The target is an HMA domain-containing protein from Bacteroides graminisolvens, and the sequence shown may be one domain of it. HMA domains are small folds that often bind metal ions through a pair of cysteines. The binder is an antibody Fv, a heavy-chain and a light-chain variable domain. Every structure and outcome here is a prediction model's view of the interface, not a laboratory result.

Target sequence: MKKVFLMLTIVAFSSVVVNAQSHVGHHATTTQKAKTSSTHAMLGVQGNCDMCKARNEKAALGVKGVSSAMWEAKDQKLHVNYNASVTNLSAISKAIAKVGHDTEKDKAIPEVYKALPGCCKYKK

Starting antibody: VH: EVQLVESGGGLVQPGGSLRLSCAASGFTISSSTMHWVRQAPGKGLEWVSAILGPSSITYYADSVKGRFTISRDNSKNTLYLQMNSLRAEDTAVYYCARMEFLNNDGSIGLSVWGQGTLVTVSS VL: DIQMTQSPSSLSASVGDRVTITCQASQDIKNFLNWYQQKPGKAPKLLIYDATSLLTGVPSRFSGSGSGTDFTFTISSLQPEDIATYYCQQDHGYPFTFGQGTKVEIK

Residues are numbered sequentially along each chain. The target site combines helix residues (M51, R55, K98, V99, E111, V112, K114, A115, G118, C119) with loop residues (L116, P117, K121, K124). It is a greasy surface ringed by positive charge, with E111 as an acidic exception. In the starting model, heavy-chain CDR-H2 covers R55, V99 and V112, CDR-H3 reaches K114 and K121, and the light chain sits over M51, P117, G118 and C119. Each candidate below is compared with the parent, the best design so far.

Variant heavy-chain D105->F + light-chain Y94->F is annotated as strongly affinity-lowering, so the parent stays. In the parent, D105 in CDR-H3 hydrogen-bonds to target Y113, lies against K121 and K124, and makes a backbone hydrogen bond to K121. Y94 in CDR-L3 rests on M51 and P117. The model finds no reliable placement for the candidate. Losing an acid beside two lysines may contribute, though the pair is not separated.

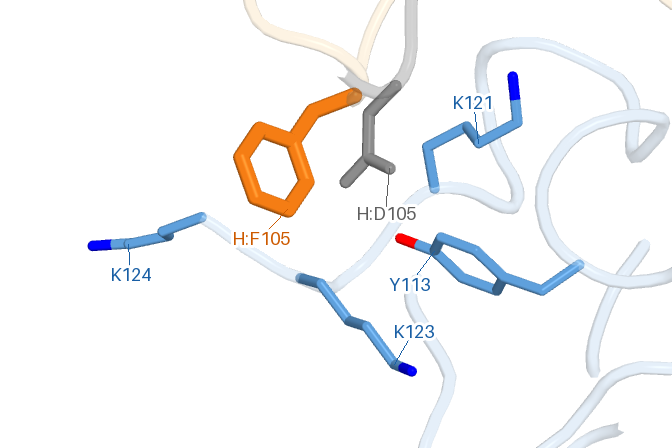
Heavy-chain D105->F, with the old side chain gray, the new one orange, and target residues Y113, K121, K123 and K124 blue. The close-ups each come from a single predicted structure, whose polar contacts are dashed; only those that persist from model to model count as bonds in the text.

In our computational screen, heavy-chain I57->R + light-chain F32->Y + light-chain G93->H was predicted to weaken binding greatly; the parent is kept. I57 in CDR-H2 packs against target R55 and V99, F32 in CDR-L1 covers G118, and G93 in CDR-L3 sits lightly near M51, P117 and C119. The candidate has no dependable pose. Putting R57 near R55 brings two positive charges together, a plausible but unisolated cause.

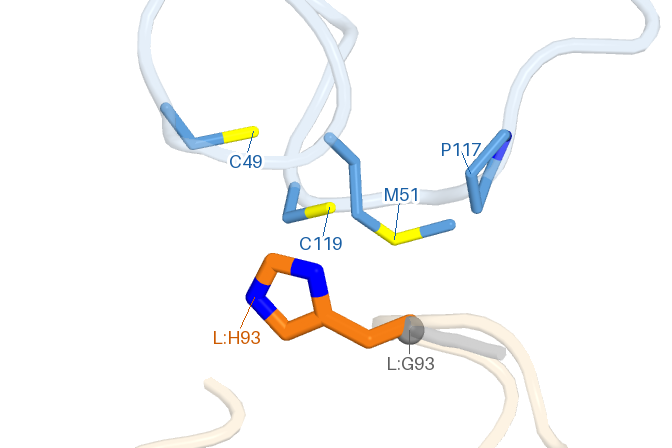
Light-chain G93->H, laid onto the earlier design's pose, near target residues C49, M51, P117 and C119.

Model output for heavy-chain I57->M + light-chain D91->N: improved binding to the target. Both replacements enter the parent. M57 still packs on target R55 but gives up V99, while N91 in CDR-L3 keeps the backbone-to-backbone hydrogen bond with G118. Elsewhere, heavy-chain M99 now meets A115, the backbone of heavy-chain G106 bonds to K121, and light-chain F32 reaches K124. In exchange, heavy-chain P54 leaves E111, and D105 loses its Y113 bond and its packing on K124. These mixed changes do not show which replacement helps.

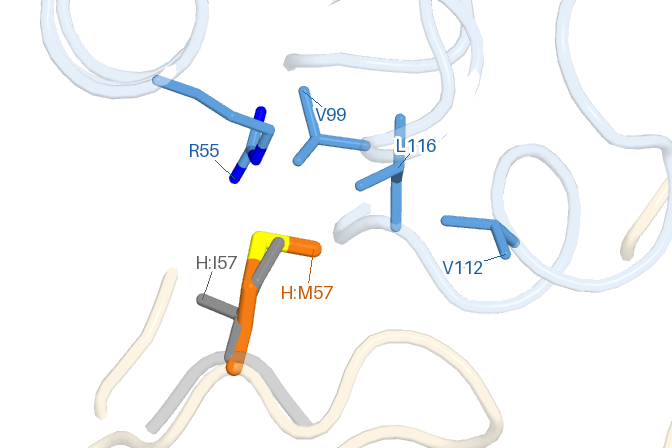
Heavy-chain I57->M near target residues R55, V99, V112 and L116.

Variant heavy-chain T33->I + heavy-chain M99->V is annotated as strongly affinity-lowering, and the parent is unchanged. T33 in CDR-H1 only grazes target A115, whereas M99 in CDR-H3 packs against it. The candidate's pose cannot be trusted, so its new contacts are unknown. Valine is shorter than methionine and may not fill the space beside A115, but T33->I could equally be responsible.

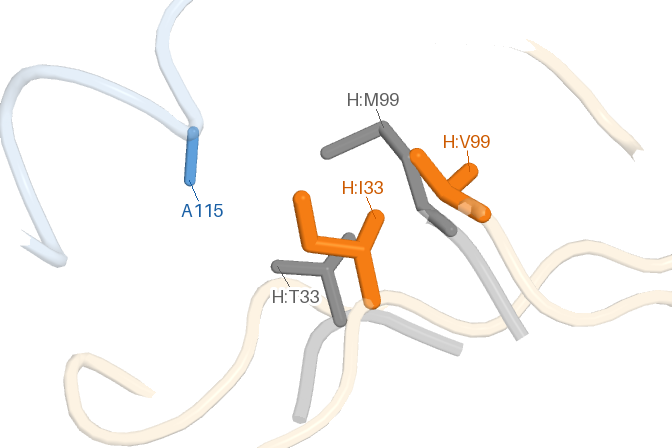
Heavy-chain T33->I and M99->V near target residue A115.

In our computational screen, light-chain K30->S + light-chain H92->Y was predicted to weaken binding, so neither replacement is carried forward. Position 30 in CDR-L1 has no lasting target contact before or after. In CDR-L3, Y92 retains the backbone hydrogen bonds of H92 to target G118 and C119, still packs on C119, and adds packing on G118. The contacts do not explain the decline.

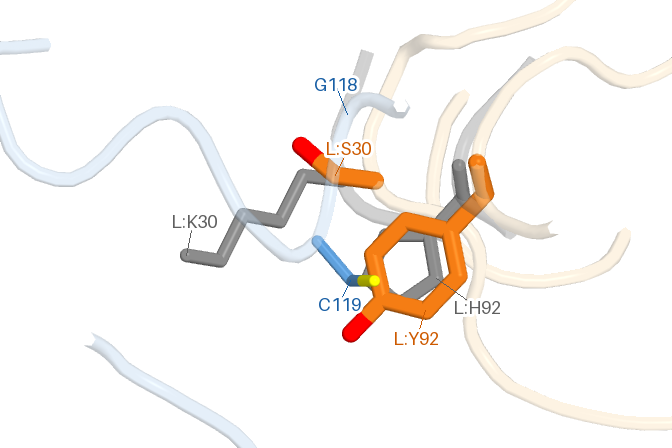
Light-chain K30->S and H92->Y near target residues G118 and C119.

Model output for light-chain G93->D + light-chain Y94->E: strongly impaired binding to the target. The parent remains. G93 lies close to target M51, P117 and C119 with little contact, and neighboring Y94 packs its ring on M51 and P117. No credible pose emerges for the candidate. A charged glutamate is a poor substitute for an aromatic ring on this nonpolar patch, which may be part of the problem; the contribution of D93 is unresolved.

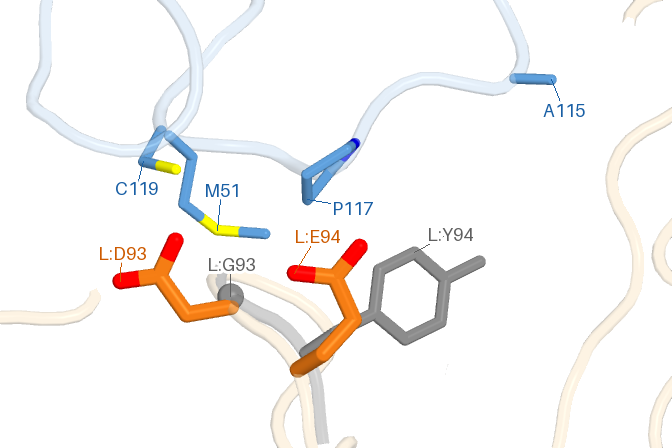
Light-chain G93->D and Y94->E, laid onto the earlier design's pose, near target residues M51, A115, P117 and C119.

Variant light-chain D50->T + light-chain G93->K is annotated as affinity-lowering, and the parent stands. Light-chain D50, in CDR-L2, lies at the edge of contact with target K124; T50 touches nothing. K93 gains a salt bridge with the target's own D50 and packs on M51 and C119, yet light-chain F32 loses K124. Removing a negative charge near K124 may cost more than the new salt bridge returns, though the two effects are not separated.

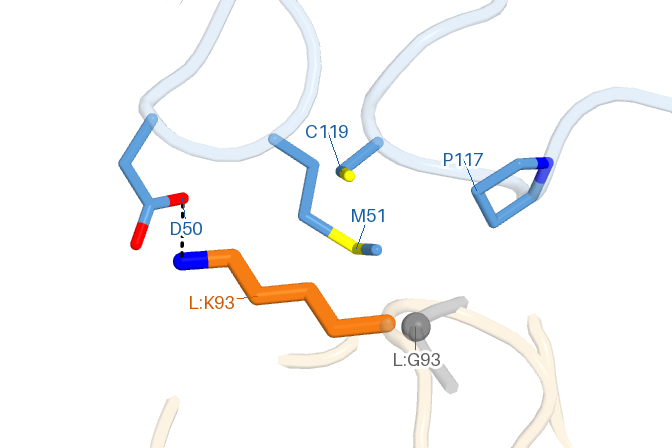
Light-chain G93->K near target residues D50, M51, P117 and C119.

In our computational screen, heavy-chain G53->Y + light-chain G93->N was predicted to weaken binding greatly; the parent is retained. G53 in CDR-H2 sits close to target E111 and A115, and light-chain G93 borders M51, P117 and C119. Both glycines make only slight contact, and the candidate has no firm pose. Added bulk at these close-fitting places may be hard to accommodate, but this pair cannot say which one matters.

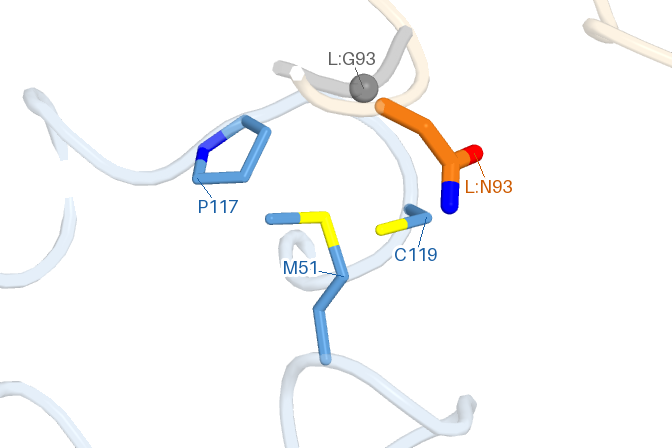
Light-chain G93->N near target residues M51, P117 and C119.

Model output for heavy-chain Y59->H + heavy-chain G106->I + light-chain F96->L: strongly impaired binding to the target. None of the three is kept. In the parent, Y59 in CDR-H2 hydrogen-bonds to target R55, the backbone of G106 in CDR-H3 bonds to K121, and F96 in CDR-L3 packs on P117. The candidate yields no reliable interface. Both ring positions lose tyrosine or phenylalanine character, which may hurt, but three simultaneous replacements leave the cause open.

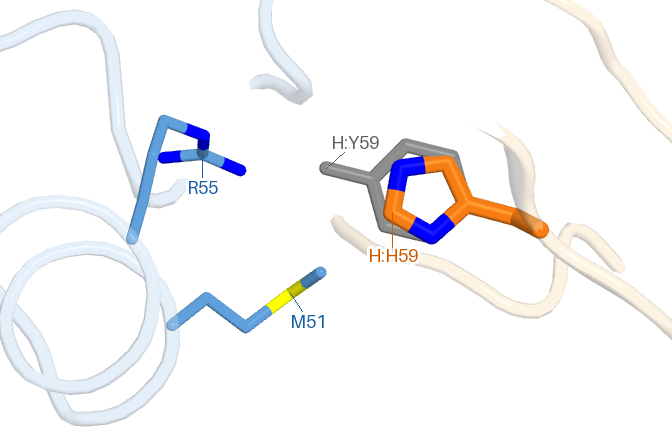
Heavy-chain Y59->H, laid onto the earlier design's pose, near target residues M51 and R55.

Variant heavy-chain G53->Y is annotated as strongly affinity-lowering, leaving the parent as it was. This replacement stands alone, so the predicted loss belongs to it. G53 brushes target E111 and A115 without a side chain of its own; with Y53 the model no longer settles on a trustworthy pose. The likely reason is size: a large ring has little room where glycine sits this close.

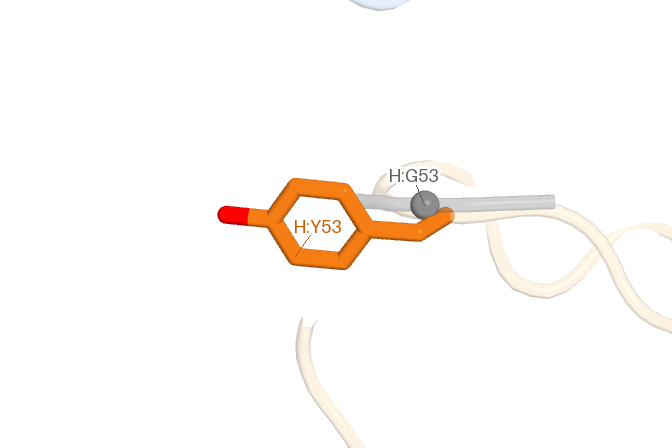
Heavy-chain G53->Y, with no target residue close enough to be drawn.

In our computational screen, heavy-chain M57->E was predicted to strengthen binding, and E57 joins the parent. M57 packs on target R55; E57 keeps that packing and adds a salt bridge to the same arginine. As a single replacement, it gives a clear reading: opposite charges probably make this position a better partner for R55.

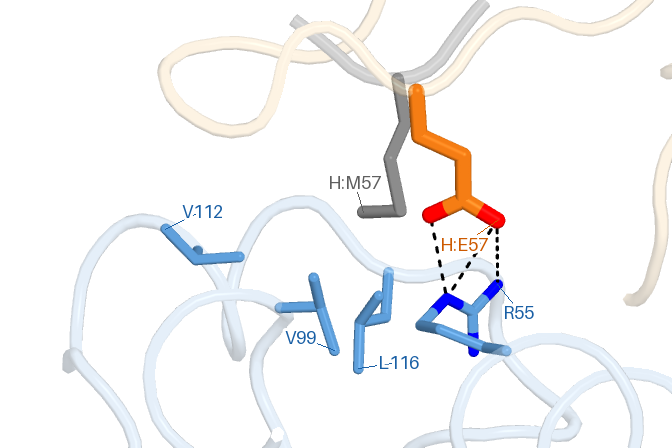
Heavy-chain M57->E near target residues R55, V99, V112 and L116.

Model output for heavy-chain P54->E + heavy-chain D105->W: strongly impaired binding to the target. The parent is unchanged. E54 in CDR-H2 packs on target V112 just as P54 does. In CDR-H3, D105 lies near K124 with slight contact, while W105 has no steady contact at all. Loss of the acid near a lysine is a reasonable suspect, but the small contact change hardly accounts for so large a drop.

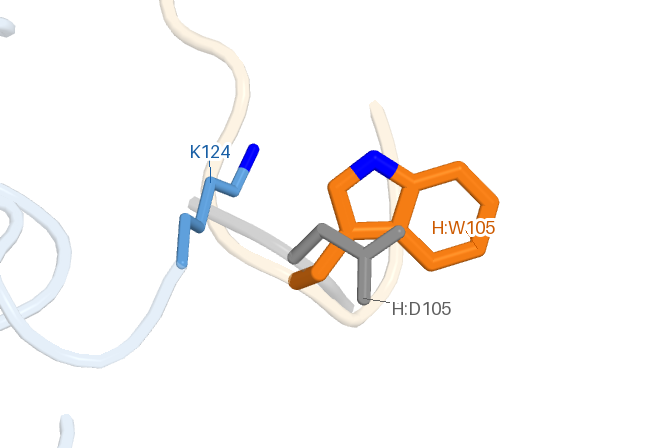
Heavy-chain D105->W near target residue K124.

Variant heavy-chain S55->I + heavy-chain F101->M is annotated as affinity-enhancing, and both replacements carry forward. S55 in CDR-H2 makes only light contact with target K98 and V112, whereas I55 packs on V99 and V112. In CDR-H3, position 101 keeps K114 but exchanges A115 for E111. Light-chain F32 also gains K121. The larger, greasy I55 suits the two valines and may drive the gain, although M101 arrives with it.

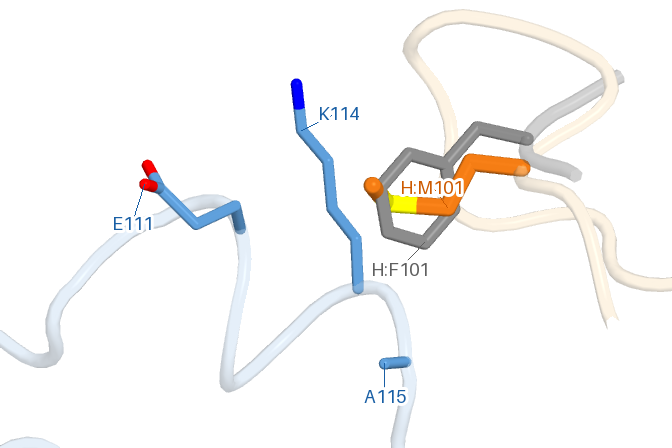
Heavy-chain F101->M near target residues E111, K114 and A115.

In our computational screen, heavy-chain M101->I + light-chain F32->Y + light-chain H92->Y was predicted to strengthen binding, and all three enter the parent. I101 keeps target K114 and trades E111 for A115. Y32 holds G118 and K121 but releases K124. Y92 preserves the backbone bonds to G118 and C119 and packs on both. Nonpolar I101 may be better placed beside A115 than beside charged E111, but the gain cannot be assigned to any one replacement.

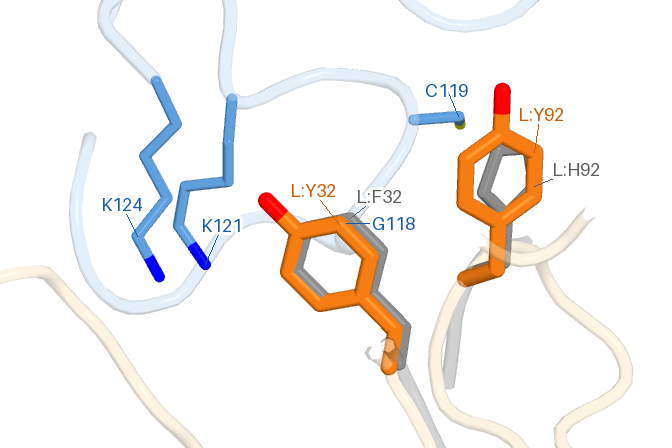
Light-chain F32->Y and H92->Y near target residues G118, C119, K121 and K124.

Model output for heavy-chain T33->V + light-chain N91->I: impaired binding to the target. The parent stays. V33 now packs on target A115, but I91 loses N91's backbone hydrogen bond with G118 and only skims K114 and K121. The whole pose shifts: heavy-chain L52, Y59 and I108 gain A115, P117 and E111 respectively, while Y59 loses its bond to R55, M99 leaves A115 and I101 leaves K114. The lost hydrogen bonds may outweigh the new packing.

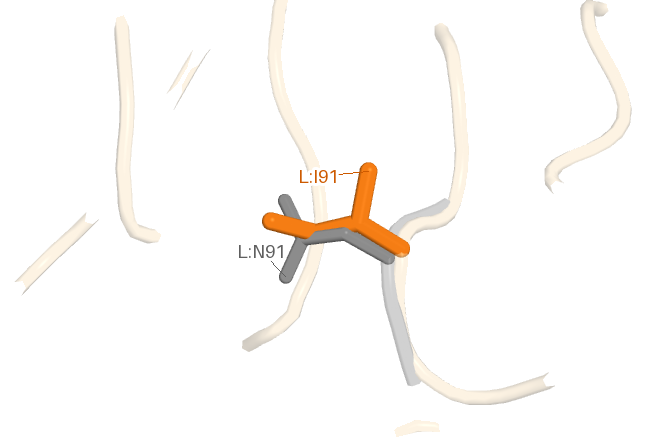
Light-chain N91->I, with the old binder laid onto the new pose and no target residue close enough to be drawn.

The overall best is therefore the parent carrying heavy-chain I55, E57 and I101 and light-chain Y32, N91 and Y92. It is predicted to bind far better than the starting antibody, with a confidently modelled interface.

Final antibody: VH: EVQLVESGGGLVQPGGSLRLSCAASGFTISSSTMHWVRQAPGKGLEWVSAILGPISETYYADSVKGRFTISRDNSKNTLYLQMNSLRAEDTAVYYCARMEILNNDGSIGLSVWGQGTLVTVSS VL: DIQMTQSPSSLSASVGDRVTITCQASQDIKNYLNWYQQKPGKAPKLLIYDATSLLTGVPSRFSGSGSGTDFTFTISSLQPEDIATYYCQQNYGYPFTFGQGTKVEIK

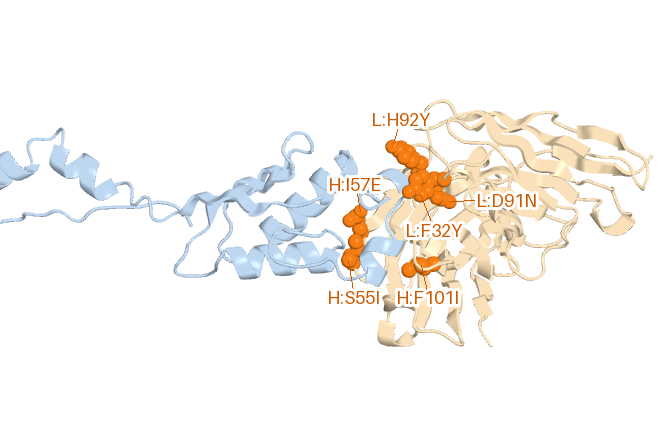
The whole final complex, with the target pale blue, the binder pale orange, and side chains that differ from the start shown as orange spheres.

For this target, the predictions favor an acid at heavy-chain 57 to pair with R55; this is the best-supported lesson, because M57->E was tried alone. They also favor keeping glycine at heavy-chain 53, where tyrosine alone is strongly unfavorable. Other lessons rest on combined replacements. A greasy side chain at heavy-chain 55 appears to suit V99 and V112, and isoleucine at 101 fits beside K114 and A115. Keeping M99 against A115, Y59 by R55, and D105 near the lysines looks prudent, since every candidate that changes them does worse.

On the light chain, N91 and position 92 hold G118 and C119 through their backbones, while Y94 and F96 supply rings for M51 and P117. Y32 and Y92 belong to the best design, but each also appears in a losing combination, so their own value is uncertain. Light-chain G93 is best left alone: histidine, aspartate, lysine and asparagine all appear in losing candidates, though never by themselves. Above all, the predictions advise against positive charge facing R55, bulk where glycine fits closely, and giving up acids near K121 and K124.